# Fitting a minibinder to a Streptomyces DUF4262 protein

The site on this DUF4262 domain-containing protein from Streptomyces posed a problem of mixed chemistry. Nonpolar side chains, several of them on loops, lay among hydroxyl groups, exposed backbone and charges of both signs. A binder had to cover the greasy surface while leaving the nearby polar groups with partners or with access to water.

Target sequence: MNSSDSAIQLKIGRDVESVGWSWIWVFDPGEPAVPSFAYTIGLVRTFSHPEVVVVGLPESTSHAVLEAVFDSVESGARYASGSVSDEIINGFSVRFEDVSSALAEENLVQAFVFNYGEVDVLQMVWPEKSGKFPGDDGAPSWLEERQKLHS

Starting minibinder, 64 residues: MFSEDEQIRAKEIIEMLEELKKKNPGMSVAKIIITLFLELLDDDERGWQIFDEAAKWWKARNKQ

Co-folded model of the target and the binder:
């Protein structure tokens, strides 16, 4: 274990204990075609709620999404695969979808470390500005590509 | 580093964030940022970076 991993893990632990959650932003400068993503840590422990990942948004915007998700869960919201919510983004619906255990383990490394193993994960899927989701009729193809977790 | 035109765009985004906050006084800082991002959404990576830096600066001034 190197010292930067220890520092991140200590920060995660302090965040979860003091405010109920933490988050990680993941960016690979060596693979610019692979979307960056961000995920929560501590929703399972604090609320018995799956962790949430958002893919393909800039860092500060991703943080804001996860803050809005945390706020809704703290207020009593509970999401599952297939859930649709209009409470995360004003004027837009978002959709939650299961992330497979394999993708979760490969991508949400610090959530696995914090939970000592497997963790349930939902991806929050965001729409383009007309409200269409990836894969909807008429949705641009970049919308799906930008929101894909990779192995 | 932002060019002069990009700095102007960043200032425009900050003004739009302020306007959205004024129109929606009960809306959280986080929701304001996400809402404006989706309203402006295009497939322009550089524009997304400018938004993100503007939003980061604006958020720091509005966290109380």
């Amino acid at each position: 274990m190197n010292s930067s991993d220890s520092a991140i893990q200590l920060k995660i632990g302090r965040d979860v204990e003091s405010v109920g959650w933490s988050w990680i932003w993941v960016f690979d400068p060596g693979e610019p075609a692979v979307p960056s993503f961000a995920y929560t840590i501590g929703l399972v422990r604090t609320f018995s709620h799956p962790e949430v990942v958002v893919v393909g948004l800039p860092e500060s915007t991703s943080h804001a999404v996860l803050e809005a998700v945390f706020d809704s869960v703290e207020s009593g919201a509970r999401y599952a695969s297939g859930s649709v919510s209009d409470e995360i983004i004003n004027g837009f619906s978002v959709r939650f979808e299961d992330v497979s255990s394999a993708l979760a383990e490969e991508n949400l490394v610090q959530a696995f470390v914090f939970n000592y193993g497997e963790v349930d994960v939902l991806q929050m899927v965001w729409p383009e500005k007309s409200g269409k989701f990836p894969g909807d009729d008429g949705a641009p193809s970049w919308l799906e590509e930008r929101q894909k977790l990779h192995s | 580093m932002f060019s002069e035109d990009e700095q102007i765009r960043a200032k425009e985004i900050i003004e739009m964030l302020e306007e959205l906050k004024k129109k929606n006084p009960g809306m959280s800082v986080a929701k304001i940022i996400i809402t404006l991002f989706l309203e402006l959404l295009d497939d322009d990576e550089r524009g997304w970076q400018i938004f993100d830096e503007a939003a980061k600066w604006w958020k720091a001034r509005n966290k109380q």

Every structure here was computed, and every binding outcome was inferred from those models without any measurement.

In the starting model, the binder's helix 2 ran across target Leu57, Pro58, Ala64, Ile89 and Phe92. The following loop reached target Trp126 and Trp142, and helix 3 lay along target Pro58 to Thr61, with salt bridges to Arg146 and Glu67. A script chose the substitutions, all in the binder. Each mutant was compared with the baseline, meaning the best design up to that point.

## The aromatic side chains around target Pro58

W48F, in helix 3, came out behind in the prediction. The binder's Trp48 had packed against target Pro58, Trp142 and Arg146, whereas phenylalanine kept the proline and arginine but no longer reached Trp142. Other contacts shifted too: binder Thr35 lost its hydrogen bond to the backbone of target Asn90, and binder Asp52 drew close to the like charge of target Glu59. The smaller ring probably could not span the surface that the indole had covered.

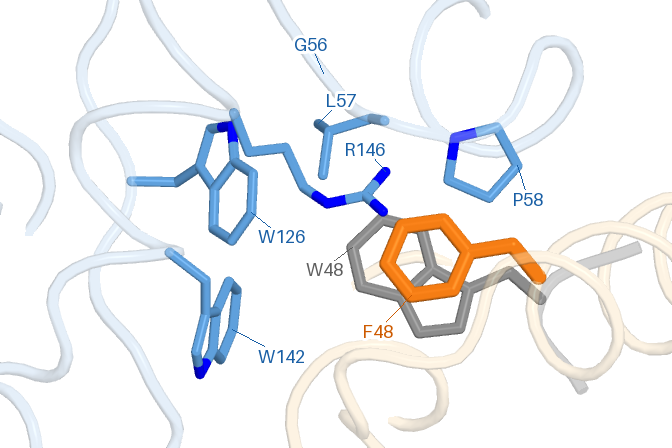
W48F beside target Pro58, Trp142 and Arg146, with the old side chain in gray, the new one in orange and target residues in blue. Here and below, any dashes link polar atoms that lie close in one sampled model; some don't hold up in repeat predictions, and the text doesn't count them.

F37M, in helix 2, was predicted to diminish binding. Binder Phe37 had rested on target Leu57, Pro58 and Thr61. Methionine retained the last two but gave up Leu57, and binder Leu41 lost its packing on target Glu128. Although similarly nonpolar, a flexible chain was apparently an incomplete replacement for a flat, rigid ring.

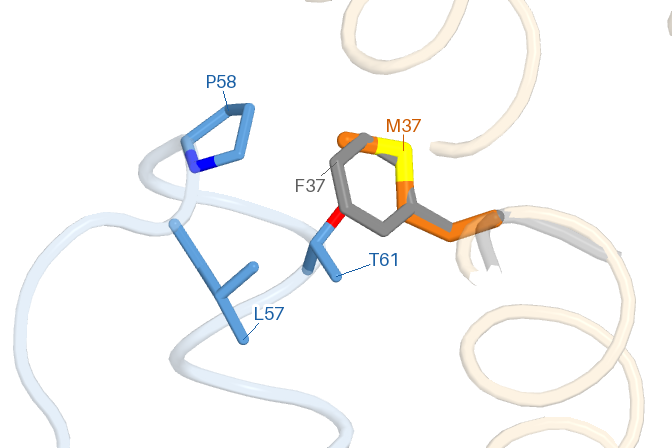
F37M with target Leu57, Pro58 and Thr61.

With F37R, predicted affinity decreased sharply. The mutant yielded no reliable model of the complex, so its contacts could not be compared with those of phenylalanine. A plausible cause was the cost of stripping water from a charged group and placing it against the target's leucine and proline.

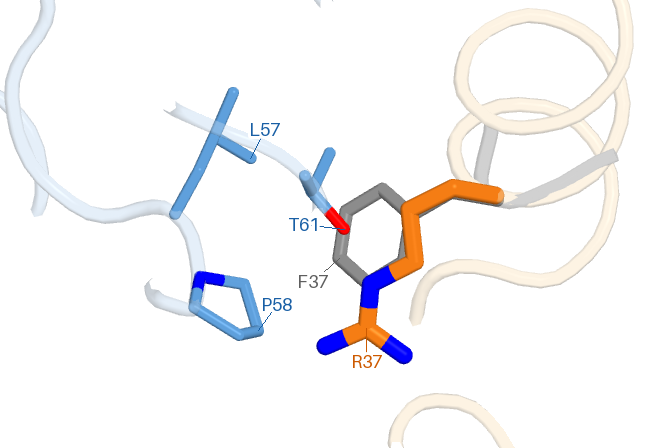
F37R and target Leu57, Pro58 and Thr61.

F37I was expected to hurt binding badly. Like methionine, isoleucine touched target Pro58 and Thr61 but missed Leu57. Binder Leu41 also lost both its packing on target Glu128 and its backbone hydrogen bond to Lys129, and new contacts elsewhere, including binder Trp48 with target Trp126, did not compensate. The short, branched side chain may have fitted worse than one that could bend. Nonpolar character alone seemed insufficient here, and the baseline kept Phe37.

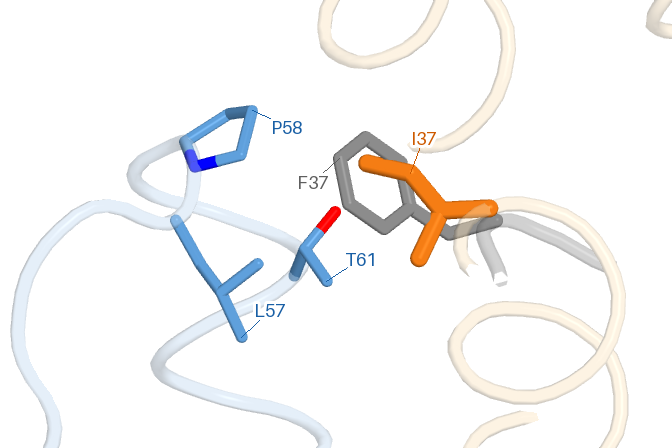
F37I against target Leu57, Pro58 and Thr61.

## Helices 2 and 3 along the target's Glu59–Ala68 stretch

K56R, in helix 3, came out ahead in the prediction and became the baseline. Lysine had only grazed target Ser60, and arginine did the same, so the contacts did not explain the gain. The substitution preserved the positive charge, and no new bond to the target accompanied it.

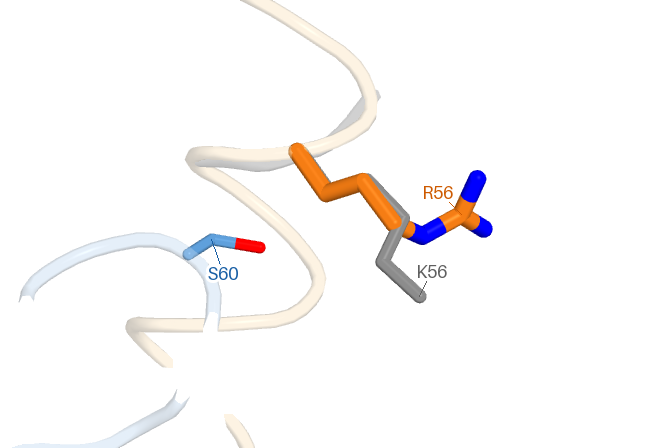
K56R near target Ser60.

W48F, now made in the design carrying Arg56, was predicted to impair binding severely. In this baseline, binder Trp48 touched target Trp126 as well as Pro58, Trp142 and Arg146, and phenylalanine lost both tryptophans. Binder Asp52 again approached target Glu59, and this time it gave up its hydrogen bonds to the side chain and backbone of target Thr61. Together, the two mutants suggested that the large indole both covered the aromatic patch and helped seat helix 3 for the polar contacts one turn along.

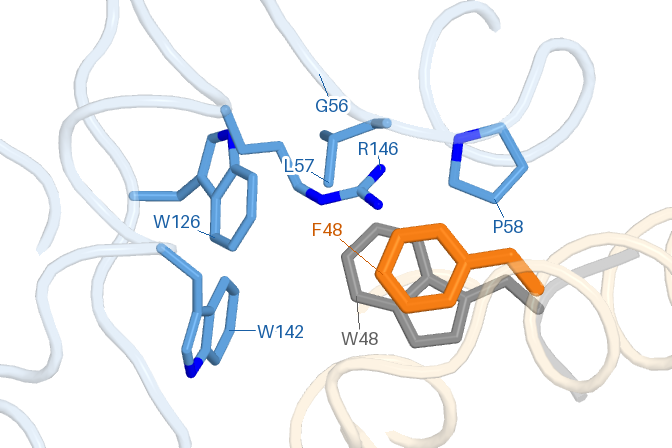
W48F among target Pro58, Trp126, Trp142 and Arg146.

Predicted affinity increased with I34V, in helix 2, and the substitution was carried forward alongside K56R. Valine packed on the same target residues as isoleucine had, Ala64, Val65 and Ile89, despite being one carbon smaller. Nearby, binder Lys31 gained packing against target Asn90. The trimmed side chain may have let the helix settle more comfortably while still covering the nonpolar patch.

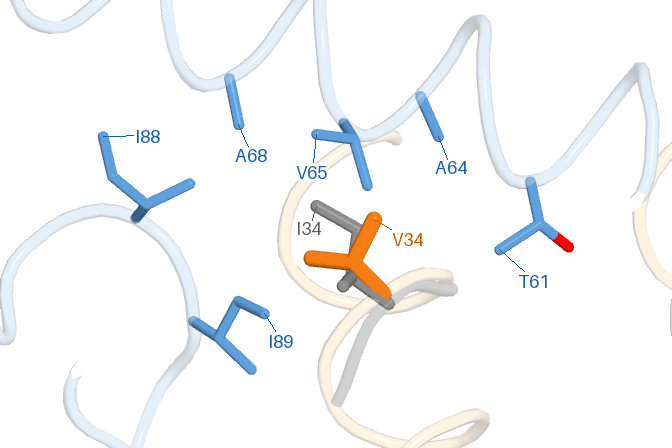
I34V facing target Ala64, Val65 and Ile89.

## The binder loop and its neighbors by target Trp142 and Arg146

E45D, near the start of helix 3, left predicted binding essentially unchanged and was not kept. Aspartate formed the same salt bridge to target Arg146 as glutamate had, and binder Trp48 picked up a contact with target Leu57. The long, flexible arginine could presumably meet an acid of either length.

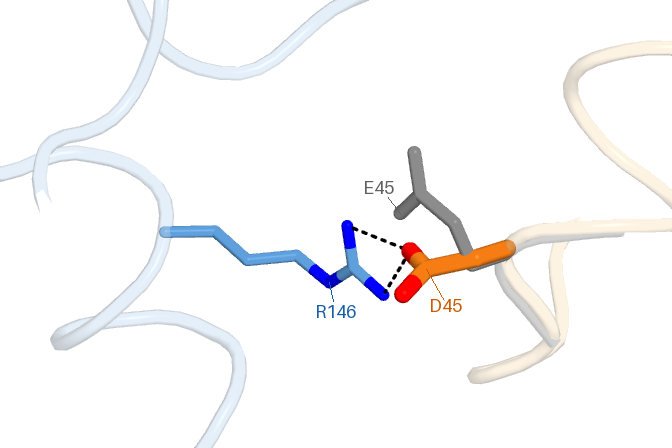
E45D opposite target Arg146.

L41F, in the loop between helices 2 and 3, fell far behind in the prediction. Binder Leu41 had nestled among target Trp126, Glu128, Lys129 and Trp142, while phenylalanine merely brushed Lys129. Neighboring tryptophans might seem to invite another aromatic ring, but this recess apparently could not admit one in place of leucine. The larger side chain thus ended up with much less contact.

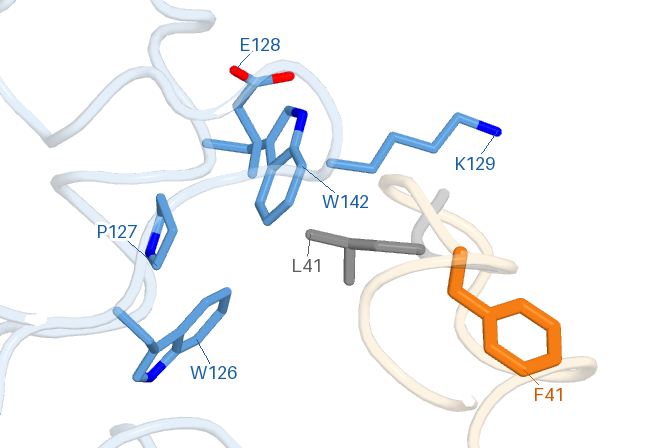
L41F beside target Trp126, Glu128, Lys129 and Trp142.

D43G, in the same loop, made no appreciable difference to predicted affinity, and the baseline stood. Binder Asp43 had packed on target Trp142 and formed a salt bridge with Arg146. Glycine kept only a faint contact with the tryptophan. An exposed ion pair often contributes little because water competes for both charges, and binder Glu45 remained as a partner for the arginine.

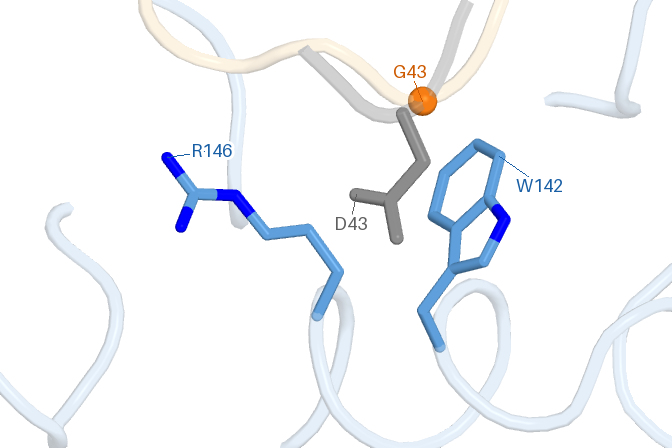
D43G near target Trp142 and Arg146.

## Helix 2 and its surroundings

F37Y was predicted to diminish binding greatly. Tyrosine preserved the ring's packing on target Leu57, Pro58 and Thr61 and even added a hydrogen bond to Arg146. Along the binder, however, Lys31 lost contact with target Asn90, Leu38 with Pro127, and Leu41 with Glu128. Making room for the hydroxyl may have displaced the helix. Contact with Leu57 was therefore not enough: the substitutions at position 37 together pointed to a space closely matched to the shape and nonpolar character of phenylalanine.

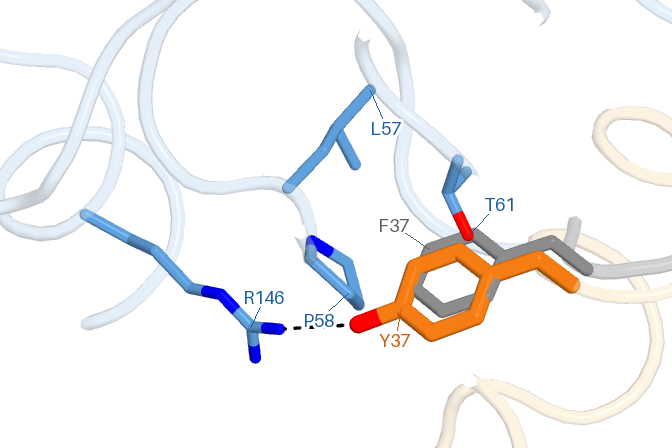
F37Y with target Leu57, Pro58, Thr61 and Arg146.

K11Q, in helix 1, was expected neither to help nor to hurt, and it was not adopted. Neither lysine nor glutamine made a lasting contact with the target. The salt bridge between binder Asp43 and target Arg146 disappeared from this model, again without an evident penalty.

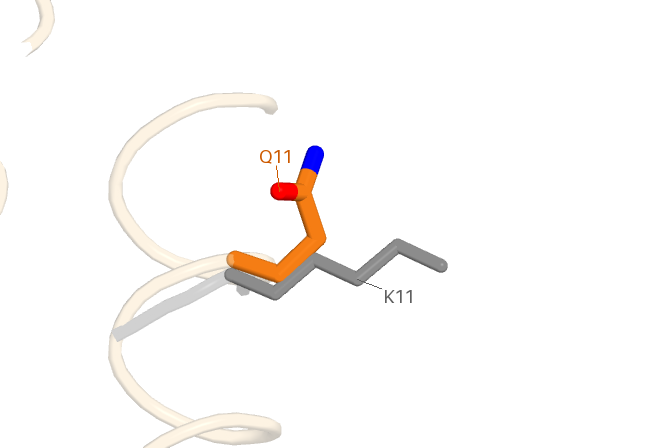
K11Q, with no target residue close enough to be drawn.

L38V, in helix 2, came out level with the baseline in the prediction, so leucine stayed. Binder Leu38 had packed on target Ile89, Phe92 and Pro127, and the shorter valine retained Ile89 and Phe92. Reaching the proline appeared dispensable, which also made that lost contact an unlikely sole cause of the tyrosine mutant's result.

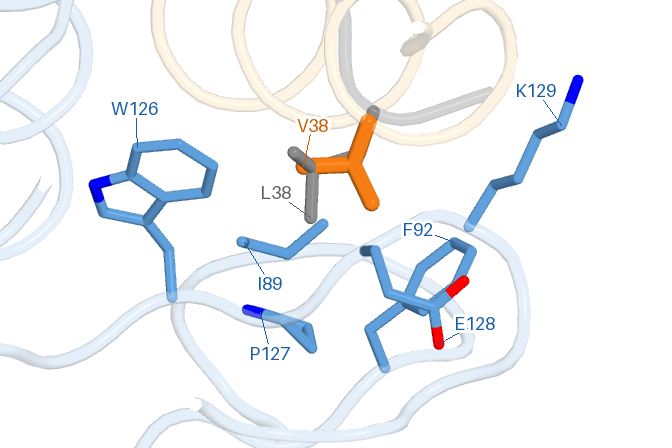
L38V facing target Ile89, Phe92 and Pro127.

Predicted affinity held steady with D43N, back in the loop, and the baseline was retained. Asparagine packed on target Trp142 as aspartate had, but without a charge it formed no salt bridge to Arg146. This agreed with the glycine mutant in suggesting that position 43 did not need an acid.

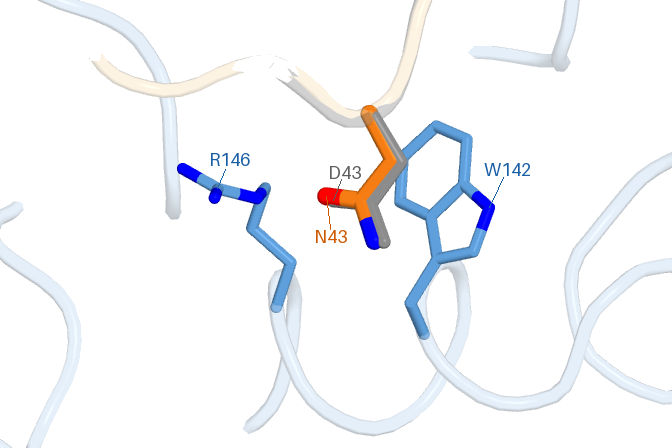
D43N beside target Trp142 and Arg146.

E39D, in helix 2, was predicted to impair binding. Binder Glu39 had packed against target Phe92, whereas aspartate only skimmed Phe92 and Lys129. The Asp43 salt bridge also vanished, but other mutants had tolerated that loss. More likely, glutamate's extra methylene supplied useful packing against the ring, or its greater tendency to form helices steadied this segment. The same shortening that had been neutral at position 45 carried a predicted cost here.

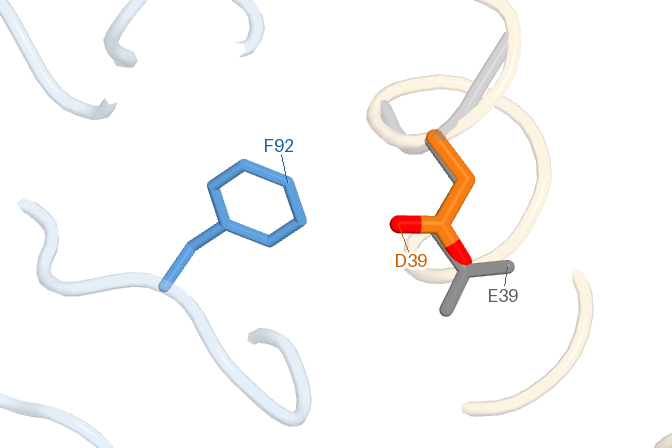
E39D next to target Phe92.

## The lysines facing target Glu67 and Glu87

K59R, in helix 3, had no clear effect on predicted binding and was not carried forward. Binder Lys59 had formed a hydrogen bond to target His63 and a salt bridge to Glu67. Arginine kept both and added packing on His63 and Ala64, while the Asp43 salt bridge dropped out again. Either basic side chain seemed adequate, and the additional contact brought no net gain.

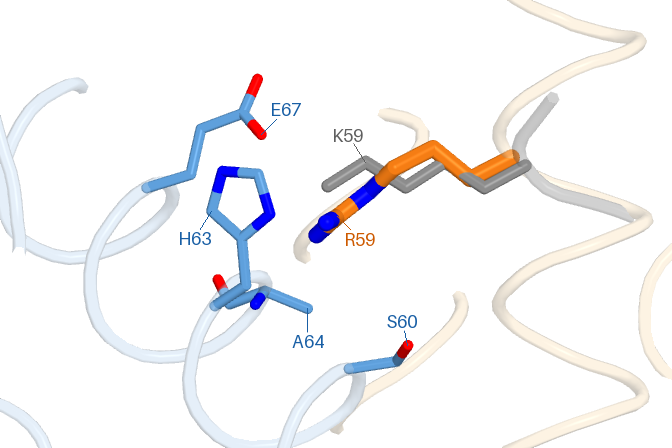
K59R with target His63, Ala64 and Glu67.

K31L, in helix 2, was expected to hurt binding substantially. Binder Lys31 had donated a hydrogen bond to the backbone of target Glu87 while packing on Ile88 and Asn90. Leucine could not make that bond and made only glancing contact with Ile88 and Ile89. The losses spread: binder Ile33 left target Ala64, Thr35 lost its bond to the Asn90 backbone, and Asp52 lost its bond to the Thr61 side chain. Lysine's long stem and polar tip probably fastened this end of the helix to the target loop.

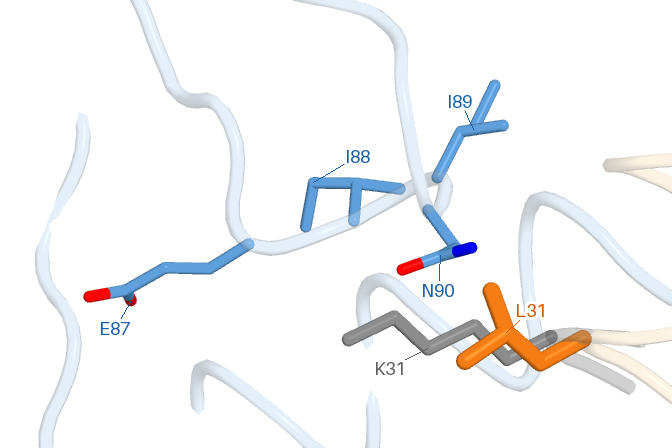
K31L beside target Glu87, Ile88, Ile89 and Asn90.

## The interface as a whole

The best design was K56R+I34V, which came out ahead of the starting minibinder in the prediction and had a confidently modelled interface.

Final sequence: MFSEDEQIRAKEIIEMLEELKKKNPGMSVAKIIVTLFLELLDDDERGWQIFDEAARWWKARNKQ

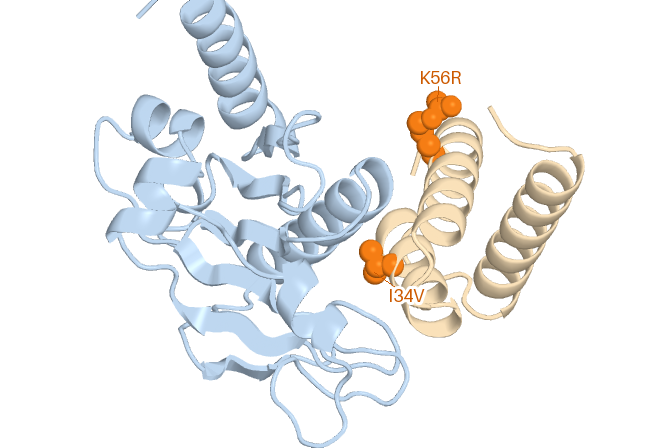
The final complex, with the target in pale blue, the binder in pale orange and the side chains that differ from the start as orange spheres.

The predictions favored a closely fitted nonpolar center on the binder: phenylalanine at 37 against target Leu57, Pro58 and Thr61, leucine at 41 between Trp126 and Trp142, and tryptophan at 48 spanning Pro58, both tryptophans and Arg146. Valine was preferred to isoleucine at 34, over target Ala64, Val65 and Ile89, while either leucine or valine served at 38.

Around that center, they favored binder Lys31 for reaching the target's Glu87 backbone, Glu39 for lying against Phe92, and Arg56 for reasons the contacts left open. Binder Thr35 and Asp52 made hydrogen bonds to target Asn90 and Glu59–Thr61, respectively, but were never substituted themselves. Either acid suited position 45, either lysine or arginine suited 59, and positions 11 and 43 tolerated the loss of their charges.

The changes to avoid, by these predictions, were a smaller ring at 48, an aromatic ring at 41, a shorter acid at 39, a nonpolar replacement for Lys31, and aliphatic, charged or hydroxyl-bearing replacements for Phe37. In the models, this target rewarded side chains that fitted without disturbing their neighbors more than it rewarded added bulk or an extra hydrogen bond.